# Antibody side chains at the surface of a DUF4440 protein

The target is a DUF4440 domain-containing protein from Alphaproteobacteria. The site addressed by the antibody Fv spans a glycine-containing helix, the strand before it, the basic loop after it and a few outlying residues. All structures and changes in binding described here are computed predictions, and none has been measured.

Target sequence: MDLIERAQAEVINRHDFFVEWFTGRAGEKDMEVSARAFAPDMLMIEPDGKMIRAGEIVGMITAARGKRPADFEIRVELVAARQIGNDIALVTYDEHQVIDGQKTARRSSAVFSADPEAPEGVVWRQLQETWITT

Starting design: VH: QVQLQQWGAGLLKPSETLSLTCAVYGGSSSFHVISWIRQPPGKGLEWIGEINTGGGTEYNPSLKSRVTMSVDTSKNQFSLKVSSVTAADTAVYFCARLNIRMIAFAVWGKGTTVTVSS VL: QSVLTQPPSASGTPGQRVSISCSGSSSNIGEVYVWWYQQLPGTAPKLLIFSNDERPSGVPDRFSGSKSGTSASLAISGLRSEDEADYYCAAYDFSLSALVFGTGTKVTVL

Predicted structure:
Amino acid sequence: MDLIERAQAEVINRHDFFVEWFTGRAGEKDMEVSARAFAPDMLMIEPDGKMIRAGEIVGMITAARGKRPADFEIRVELVAARQIGNDIALVTYDEHQVIDGQKTARRSSAVFSADPEAPEGVVWRQLQETWITT
Amino acid sequence: QVQLQQWGAGLLKPSETLSLTCAVYGGSSSFHVISWIRQPPGKGLEWIGEINTGGGTEYNPSLKSRVTMSVDTSKNQFSLKVSSVTAADTAVYFCARLNIRMIAFAVWGKGTTVTVSS
Amino acid sequence: QSVLTQPPSASGTPGQRVSISCSGSSSNIGEVYVWWYQQLPGTAPKLLIFSNDERPSGVPDRFSGSKSGTSASLAISGLRSEDEADYYCAAYDFSLSALVFGTGTKVTVL
């Protein structure tokens, strides 16, 4: 798979994992594999502008195990992807969530680099999210 | 807004089972994550475990063999049982509701004092 | 006793700044968010700080949190008599597989 295809697979597979994790269906050990997807210097920017660094990203996900109701769903729509140079993939996607009957949507821009040690062969370098008004 | 009321037996003999209930009132959410936290006299706070409306639980491994939590979803009542109590289980027991956005205990019950006779 | 260690007491006069440390390790504060709870005498704890440094609605901005490495700090600026309470940090600990509260700090206003 090329770099763009690996990055697209990572977006889809990681959000599938988040559904299983936040609903409590995934086992505690499954986070060990998922944590390897995030670069040590990753930066996440939430839709309200809050910045979260790599150590806190993994910790926040871990602590939220089982904190979402059983109807929690994530649907990812890939919007665009491109490669910059040899080593960087950019993926734009929409993320639709259902939590306790409430629907939200966000558009995200994510930066990836190749890493053979990562679950999908790429690591998240940066993520920025923006609310989609519905 | 969301309020918690808690009740249960306050005086126990060694080897009995502690049983406490926490009821959730108000608010707009039908999903709750409830933790139980205890505080022995003059000491700090110890997390016992948590349960959500769907019945999913996480227990402090130091207590897991003696702890059971359950939920009655029709009443939004969350129960704690601690089996085989000793004097070391004497404490004020709090229930607390997780705010799922903060991932923090934003609402607390008033506490229930449990005394285990020696 | 707890893996999150706090000084047992701290004091100041009205208007002063008091800081409370919370010392942990790479199995807790080094990997997760830190929370702070205030417990007035005879009451349940109250959430004071979440996610290292965020205040819930109704908590005055003279309370501030920070985290560096495996340690966290709560600062109370403009100390007032109503701030006399016990203060607890909290974090998840991966080695214990449990949420852990710090040893607690009693703040006295002189």
């Amino acid at each position: 798979m090329d770099l763009i295809e690996r990055a697209q697979a990572e977006v889809i597979n990681r959000h599938d994992f988040f559904v299983e994790w936040f609903t409590g269906r995934a086992g505690e050990k499954d986070m060990e594999v998922s944590a390897r997807a995030f670069a040590p210097d990753m930066l996440m920017i939430e839709p309200d502008g809050k910045m979260i660094r790599a150590g806190e990203i993994v910790g926040m996900i871990t602590a939220a195990r089982g904190k979402r109701p059983a109807d929690f769903e994530i649907r990812v729509e890939l919007v665009a992807a491109r490669q910059i140079g040899n080593d960087i993939a950019l993926v734009t996607y929409d993320e639709h969530q259902v939590i306790d009957g409430q629907k939200t949507a966000r558009r995200s821009s994510a930066v990836f680099s190749a890493d053979p040690e990562a679950p999908e062969g790429v690591v998240w370098r940066q993520l920025q999210e923006t609310w989609i008004t519905t | 807004q969301v309020q918690l009321q808690q009740w249960g037996a306050g005086l126990l003999k060694p080897s009995e089972t502690l049983s406490l209930t926490c009821a959730v009132y108000g608010g707009s959410s039908s999903f709750h994550v409830i933790s139980w936290i205890r505080q022995p006299p003059g000491k700090g706070l110890e997390w016992i475990g948590e349960i959500n409306t769907g019945g999913g639980t996480e227990y402090n491994p130091s207590l897991k063999s003696r702890v059971t939590m359950s939920v009655d979803t029709s009443k939004n009542q969350f129960s704690l049982k601690v089996s085989s109590v000793t004097a070391a289980d004497t404490a004020v027991y709090f229930c607390a509701r997780l705010n799922i956005r903060m991932i923090a205990f934003a609402v607390w019950g008033k506490g229930t004092t449990v005394t285990v006779s020696s | 006793q707890s893996v999150l260690t706090q000084p047992p007491s701290a004091s100041g006069t009205p208007g002063q700044r008091v800081s409370i440390s919370c010392s942990g390790s790479s199995s807790n504060i080094g990997e997760v968010y830190v929370w702070w709870y205030q417990q007035l005498p005879g009451t349940a704890p109250k959430l004071l700080i979440f996610s290292n440094d965020e205040r819930p609605s109704g908590v005055p901005d003279r309370f501030s949190g920070s985290k560096s490495g495996t340690s966290a700090s709560l600062a109370i600026s403009g100390l007032r008599s109503e701030d006399e309470a016990d203060y607890y940090c909290a974090a998840y600990d991966f080695s214990l597989s449990a949420l852990v509260f710090g040893t607690g700090t009693k703040v006295t206003v002189l």

Numbering is sequential along each chain. At the outset, the heavy chain covers the target's loop from R65 to P69 and reaches D100, while the light chain lies along the target's helix from E56 to T62 and reaches K50. Each step mutates the current lead, initially the starting design, and is judged against it.

## The basic loop and the adjoining helix

Step 1 combines heavy-chain F31Y and I100T with light-chain E54H, and is predicted to impair binding severely. In the current lead, heavy-chain F31 rests against target K67, R68 and P69, heavy-chain I100 grazes the same loop, and light-chain E54 forms a salt bridge with target K50. The variant cannot be placed reliably. Added polarity against the loop and loss of the charge pair are both plausible causes.

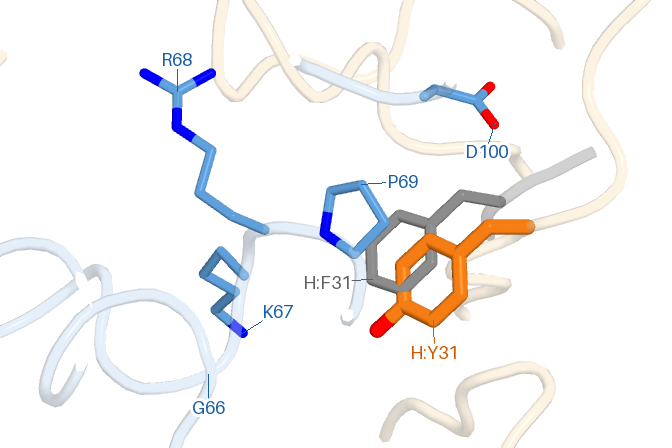
Heavy-chain F31Y beside target K67, R68 and P69, with the old side chain in gray, the new one in orange and target residues in blue. Each close-up shows one of several predicted models, with close polar atoms joined by dashes; some don't hold up in repeat predictions, and the text doesn't count them.

Light-chain F94H, in step 2, is disfavored by the calculation. The phenylalanine lies against target T62, whereas the histidine's contacts are uncertain because the complex has no dependable model. The more polar ring may be a poorer partner for the threonine's methyl group.

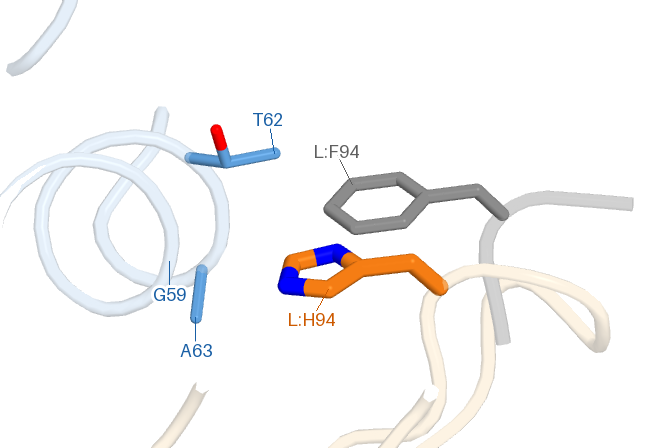
Light-chain F94H with target G59, T62 and A63.

Step 3 pairs heavy-chain E58L with light-chain N52D, and the model finds the variant much less likely to bind. Heavy-chain E58 bridges to target R65 while lying near the like-charged E28, and light-chain N52 hydrogen-bonds to target E56. No trustworthy pose emerges, but an aspartate facing E56 would be expected to replace that bond with repulsion.

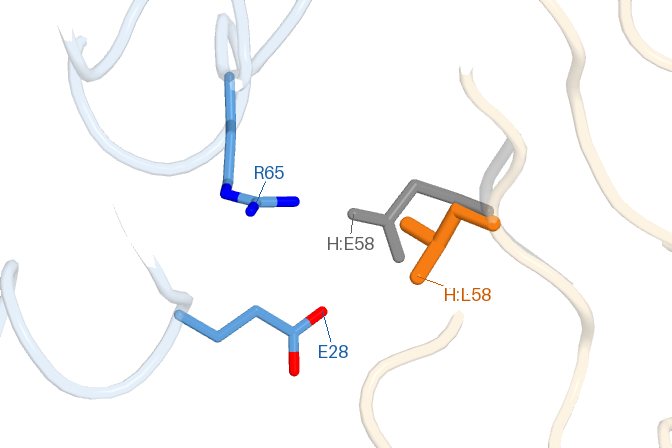
Heavy-chain E58L, laid onto the earlier design's pose, near target E28 and R65.

In step 4, light-chain E31W, Y33N and N52D are predicted to diminish binding sharply. The original glutamate only brushes target G55 and G59, but the tyrosine covers target E56 and M60. Although the new contacts are unknown, a short, polar asparagine would probably leave the methionine exposed, and N52D again brings an acid toward target E56.

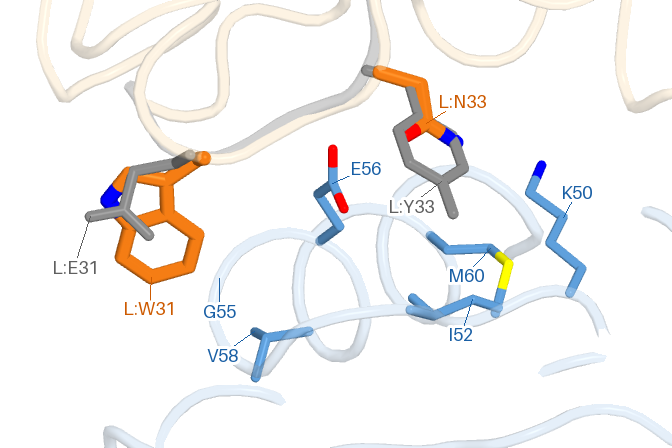
Light-chain E31W and Y33N, laid onto the earlier design's pose, with target G55, E56 and M60.

Heavy-chain N52L and E58K make up step 5, which the calculation strongly disfavors. The asparagine hydrogen-bonds to the backbone of target G66, as a leucine side chain cannot. Lysine might suit target E28, but it would also face R65, the glutamate's former partner. With the variant's placement unresolved, either mutation could be responsible.

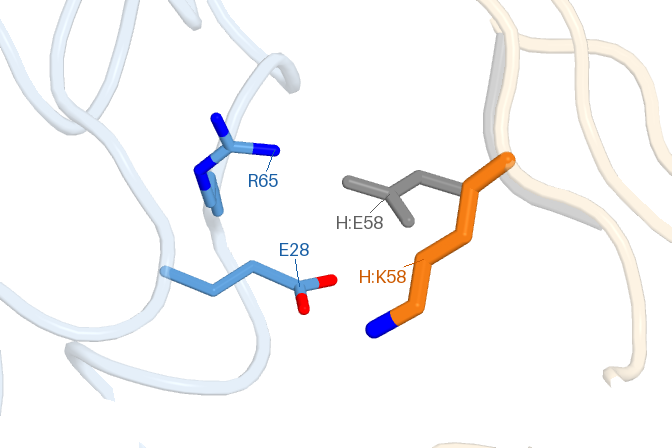
Heavy-chain E58K, superimposed on the earlier design's pose, near target E28 and R65.

Step 6 joins heavy-chain S30Y and F31Y to light-chain N52A, and the result is far less likely to bind, by the model. A bulky ring replaces a serine that just reaches target D100, the ring against the basic loop gains a hydroxyl, and the amide bonded to target E56 disappears. Crowding and a lost hydrogen bond are reasonable inferences, though no reliable structure supports them. The starting design remains the current lead.

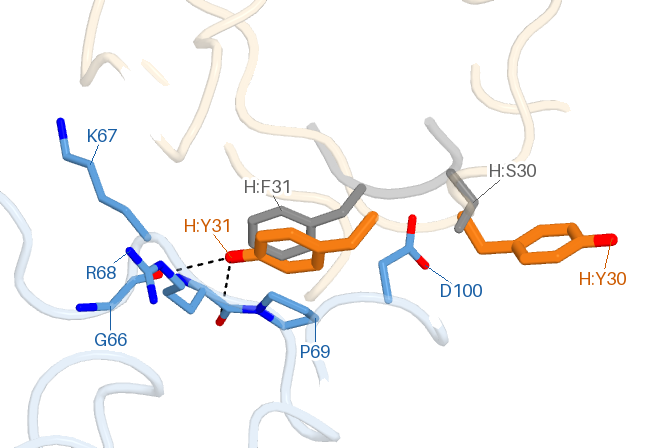
Heavy-chain F31Y and S30Y beside target G66 to P69 and D100.

## CDR-L3 and the surroundings of target K67

Light-chain F94L, in step 7, is predicted to improve binding and is carried forward. Leucine sits against target T62 just as phenylalanine does, and a smaller aliphatic group may fit this part of the helix more comfortably. Elsewhere, heavy-chain E58 loses both its salt bridge with target R65 and its unfavorable proximity to E28, so the contacts offer no clear explanation.

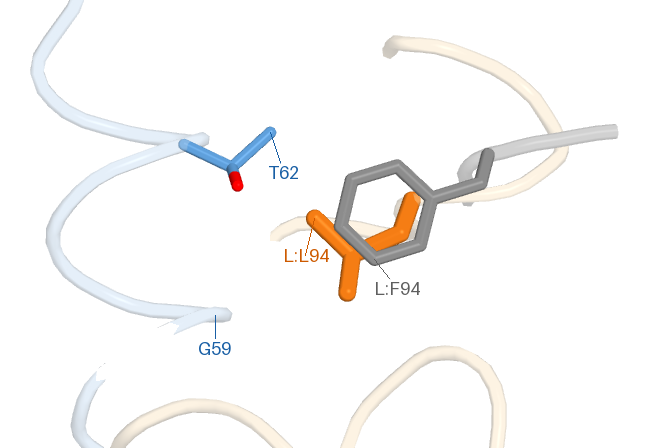
Light-chain F94L with target G59 and T62.

Step 8 introduces heavy-chain F31A and light-chain N52D, which are predicted to impair binding greatly and are not kept. Alanine lacks the ring that spans target K67, R68 and P69, and aspartate again replaces the hydrogen-bond partner of target E56. The pose is too uncertain to read. Every variant containing light-chain N52D fares badly, although none tests it alone.

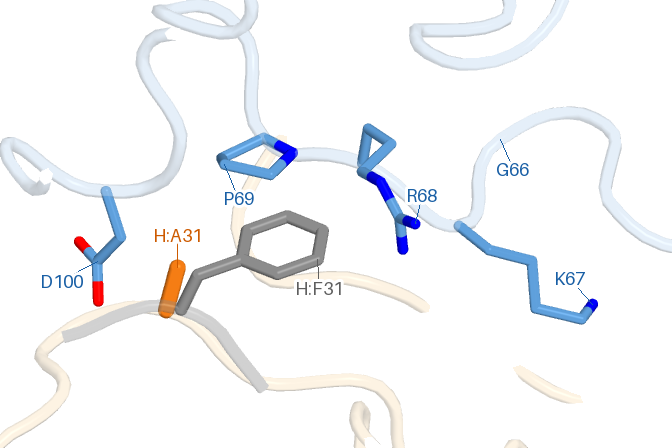
Heavy-chain F31A, laid onto the earlier design's pose, beside target K67, R68 and P69.

Heavy-chain L98Y and light-chain S97K, in step 9, are predicted to boost binding, and both enter the current lead. The tyrosine keeps leucine's contact with target K67, which heavy-chain V33 now also meets. The new lysine forms a salt bridge with target E28, where serine has no lasting contact. Fuller enclosure of K67 and the added charge pair may both contribute, but their shares cannot be separated.

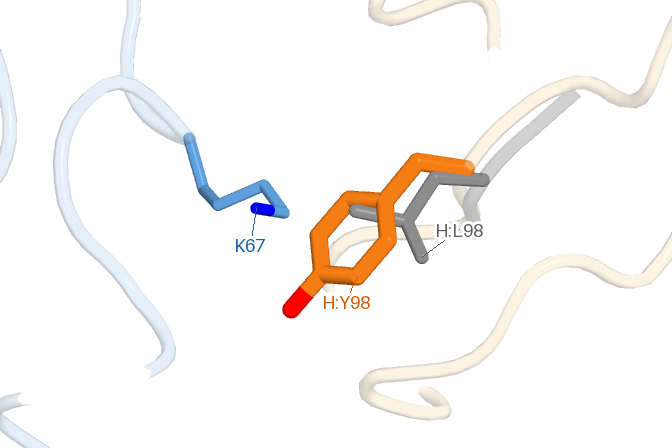
Heavy-chain L98Y beside target K67.

## The light chain along the helix and strand

Step 10, light-chain E31Y, leaves predicted binding essentially unchanged, and the current lead stands. Both side chains lie against target G55. A glycine offers neither a charge nor a side chain to engage, which may explain why an acid and a ring serve about equally.

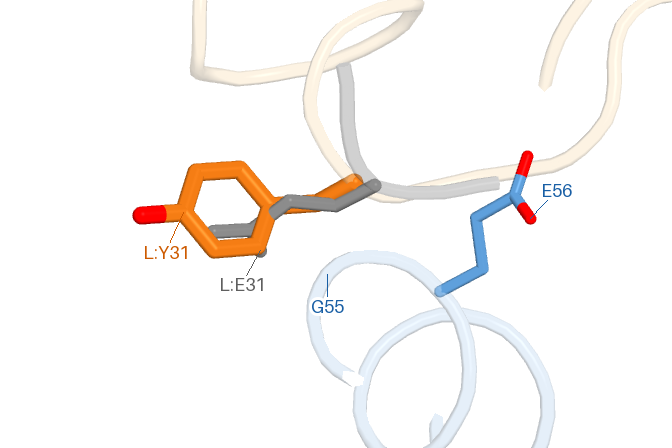
Light-chain E31Y with target G55 and E56.

With light-chain V32Q in step 11, the design is less likely to bind, by the model, so valine stays. Valine contacts target G59 and M60. Glutamine keeps G59 and hydrogen-bonds to its backbone, but gives up M60, and light-chain N52 loses its bond to target E56. The new polar contact apparently does not repay these losses.

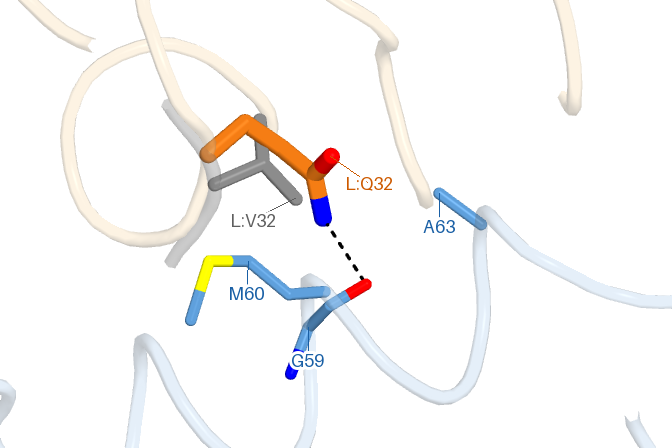
Light-chain V32Q with target G59, M60 and A63.

Step 12 combines light-chain E54R and L94W, a pair disfavored by the calculation and set aside. Arginine finds salt bridges with target E46 and D48, yet remains against K50, turning an attraction into a meeting of like charges. Tryptophan fails to hold leucine's contacts with target G59 and T62, and light-chain V32 slips from target M60. Either repulsion or lost packing could outweigh the new bridges.

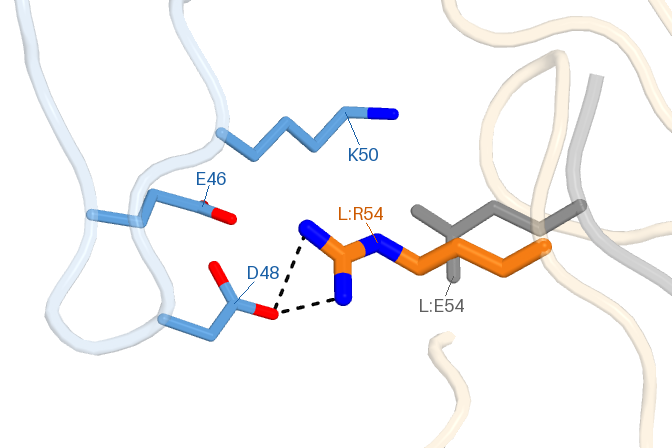
Light-chain E54R with target E46, D48 and K50.

Light-chain V32Y and Y92W, in step 13, are predicted to diminish binding substantially and are not retained. The new tyrosine still meets target G59 but trades M60 for A63, which light-chain position 92 touches both before and after mutation. The enlarged side chains may crowd each other there. As in step 11, replacing the valine costs its methionine contact.

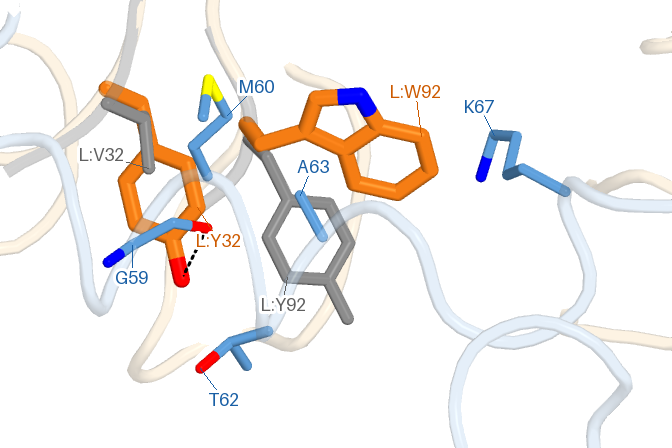
Light-chain V32Y and Y92W with target G59, M60, T62, A63 and K67.

## The heavy-chain loops and the edge of CDR-L1

Step 14, heavy-chain V33I, is neither favored nor disfavored by the calculation, and valine is kept. Isoleucine lies against target K67 as valine does. There seems to be room for the extra carbon, but little for it to gain.

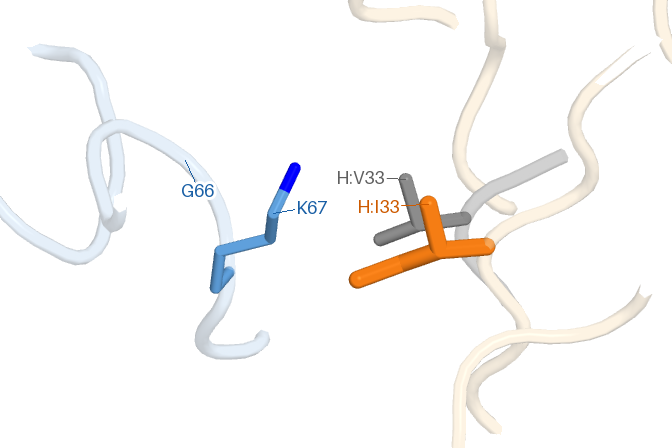
Heavy-chain V33I beside target G66 and K67.

Light-chain E31F, in step 15, is about as likely to bind as the current lead, by the model, and is not adopted. Phenylalanine takes over the glutamate's contact with target G55. Together with step 10, this suggests that neither the negative charge nor a ring hydroxyl matters much here.

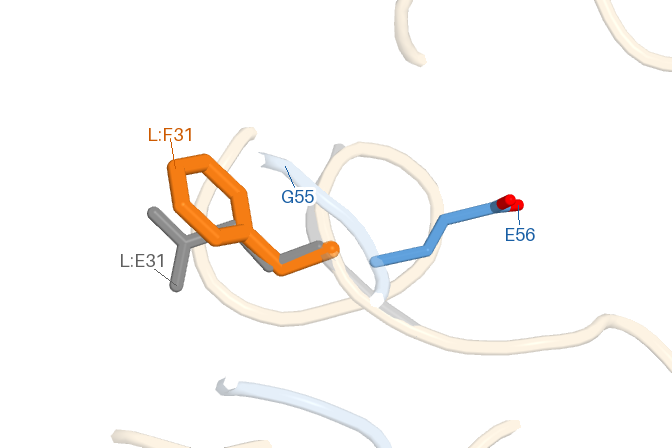
Light-chain E31F with target G55 and E56.

Step 16 brings together heavy-chain S29R and V33E and light-chain Y92N, which are predicted to impair binding severely and are dropped. Arginine exchanges serine's hydrogen bond to target D100 for bonds to Q102 and the I99 backbone. The glutamate forms a salt bridge with target K67, and the asparagine still touches target A63. Heavy-chain F31 and I103 and light-chain L94 even gain contacts with target D100, M60 and A63, respectively. These contacts do not explain the outcome. One possibility is the cost of burying another acid at a lysine already paired with heavy-chain E50.

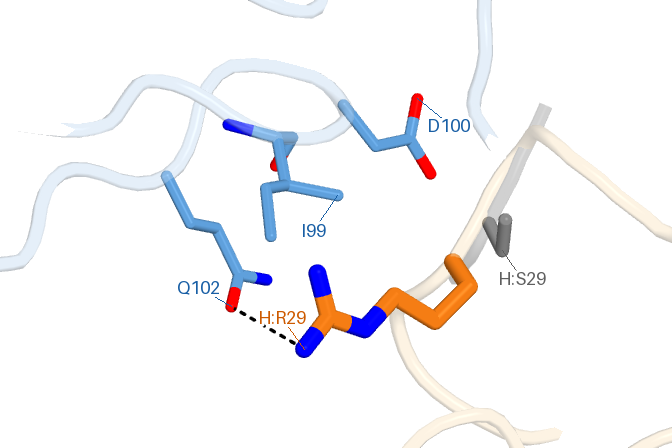
Heavy-chain S29R with target I99, D100 and Q102.

Step 17 combines heavy-chain G56L with light-chain G30E and E31T, and is favored by the calculation, becoming the current lead. Leucine skims target G24, R65 and G66, where glycine has no stable contact. The new glutamate lightly touches target E56 as well as G55, and threonine replaces firmer packing on G55 with glancing contacts at G55, E56, G59 and M60. Light-chain K67, a framework residue, also settles against target E56. A subtle improvement in fit is plausible, but no single mutation can be credited.

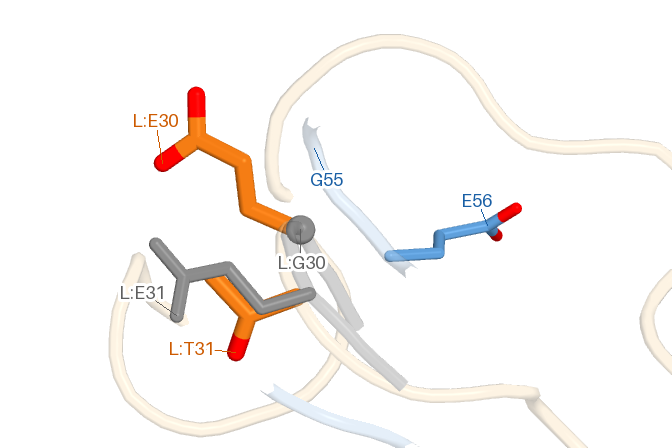
Light-chain E31T and G30E with target G55 and E56.

## The interface as a whole

The design from step 17 ranks best in the series and is, by the model, far more likely to bind than the start. It carries heavy-chain G56L and L98Y with light-chain G30E, E31T, F94L and S97K.

Final design: VH: QVQLQQWGAGLLKPSETLSLTCAVYGGSSSFHVISWIRQPPGKGLEWIGEINTGGLTEYNPSLKSRVTMSVDTSKNQFSLKVSSVTAADTAVYFCARYNIRMIAFAVWGKGTTVTVSS VL: QSVLTQPPSASGTPGQRVSISCSGSSSNIETVYVWWYQQLPGTAPKLLIFSNDERPSGVPDRFSGSKSGTSASLAISGLRSEDEADYYCAAYDLSLKALVFGTGTKVTVL

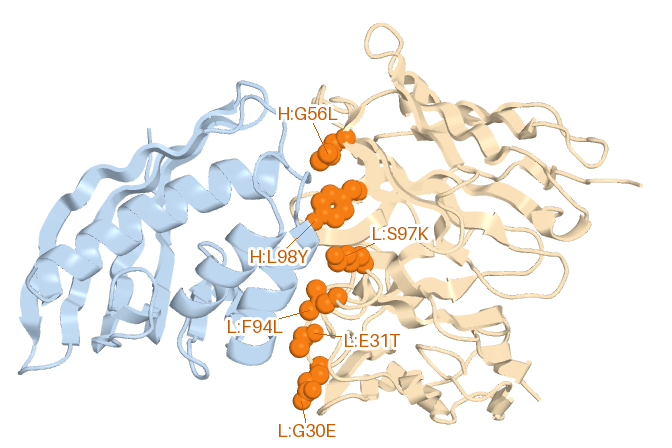
The whole final complex, with the target in pale blue, the binder in pale orange and side chains that differ from the start as orange spheres.

At the basic loop, the predictions favor surrounding target K67 with the nonpolar surfaces of heavy-chain F31, V33 and Y98, while heavy-chain E50 answers its charge. Isoleucine serves as well as the valine. Heavy-chain I100 rests on target R68, and small polar residues hold the margins: heavy-chain N52 bonds to the backbone of target G66, and heavy-chain S29 and S30 to target D100.

Along the helix, they favor moderate aliphatic side chains, with light-chain V32 on target G59 and M60 and light-chain L94 on G59 and T62. The rings of light-chain Y33 and Y92 cover target M60 and A63, respectively, while light-chain position 31 accepts varied chemistry. Complementary polar groups complete the site, with light-chain N52 and K67 at target E56, light-chain E54 at target K50, and light-chain K97 at target E28.

The clearest substitutions to avoid are glutamine at light-chain position 32 and histidine at light-chain position 94, each disfavored alone. With less certainty, since the evidence comes from combined mutations, the predictions also argue against enlarging the residues over target G59 to A63, replacing heavy-chain F31 or either chain's N52, adding an acid beside target K67, and placing like charges at light-chain positions 52 and 54, opposite target E56 and K50. An added hydrogen bond or salt bridge is no assurance of better predicted binding when existing contacts are given up for it.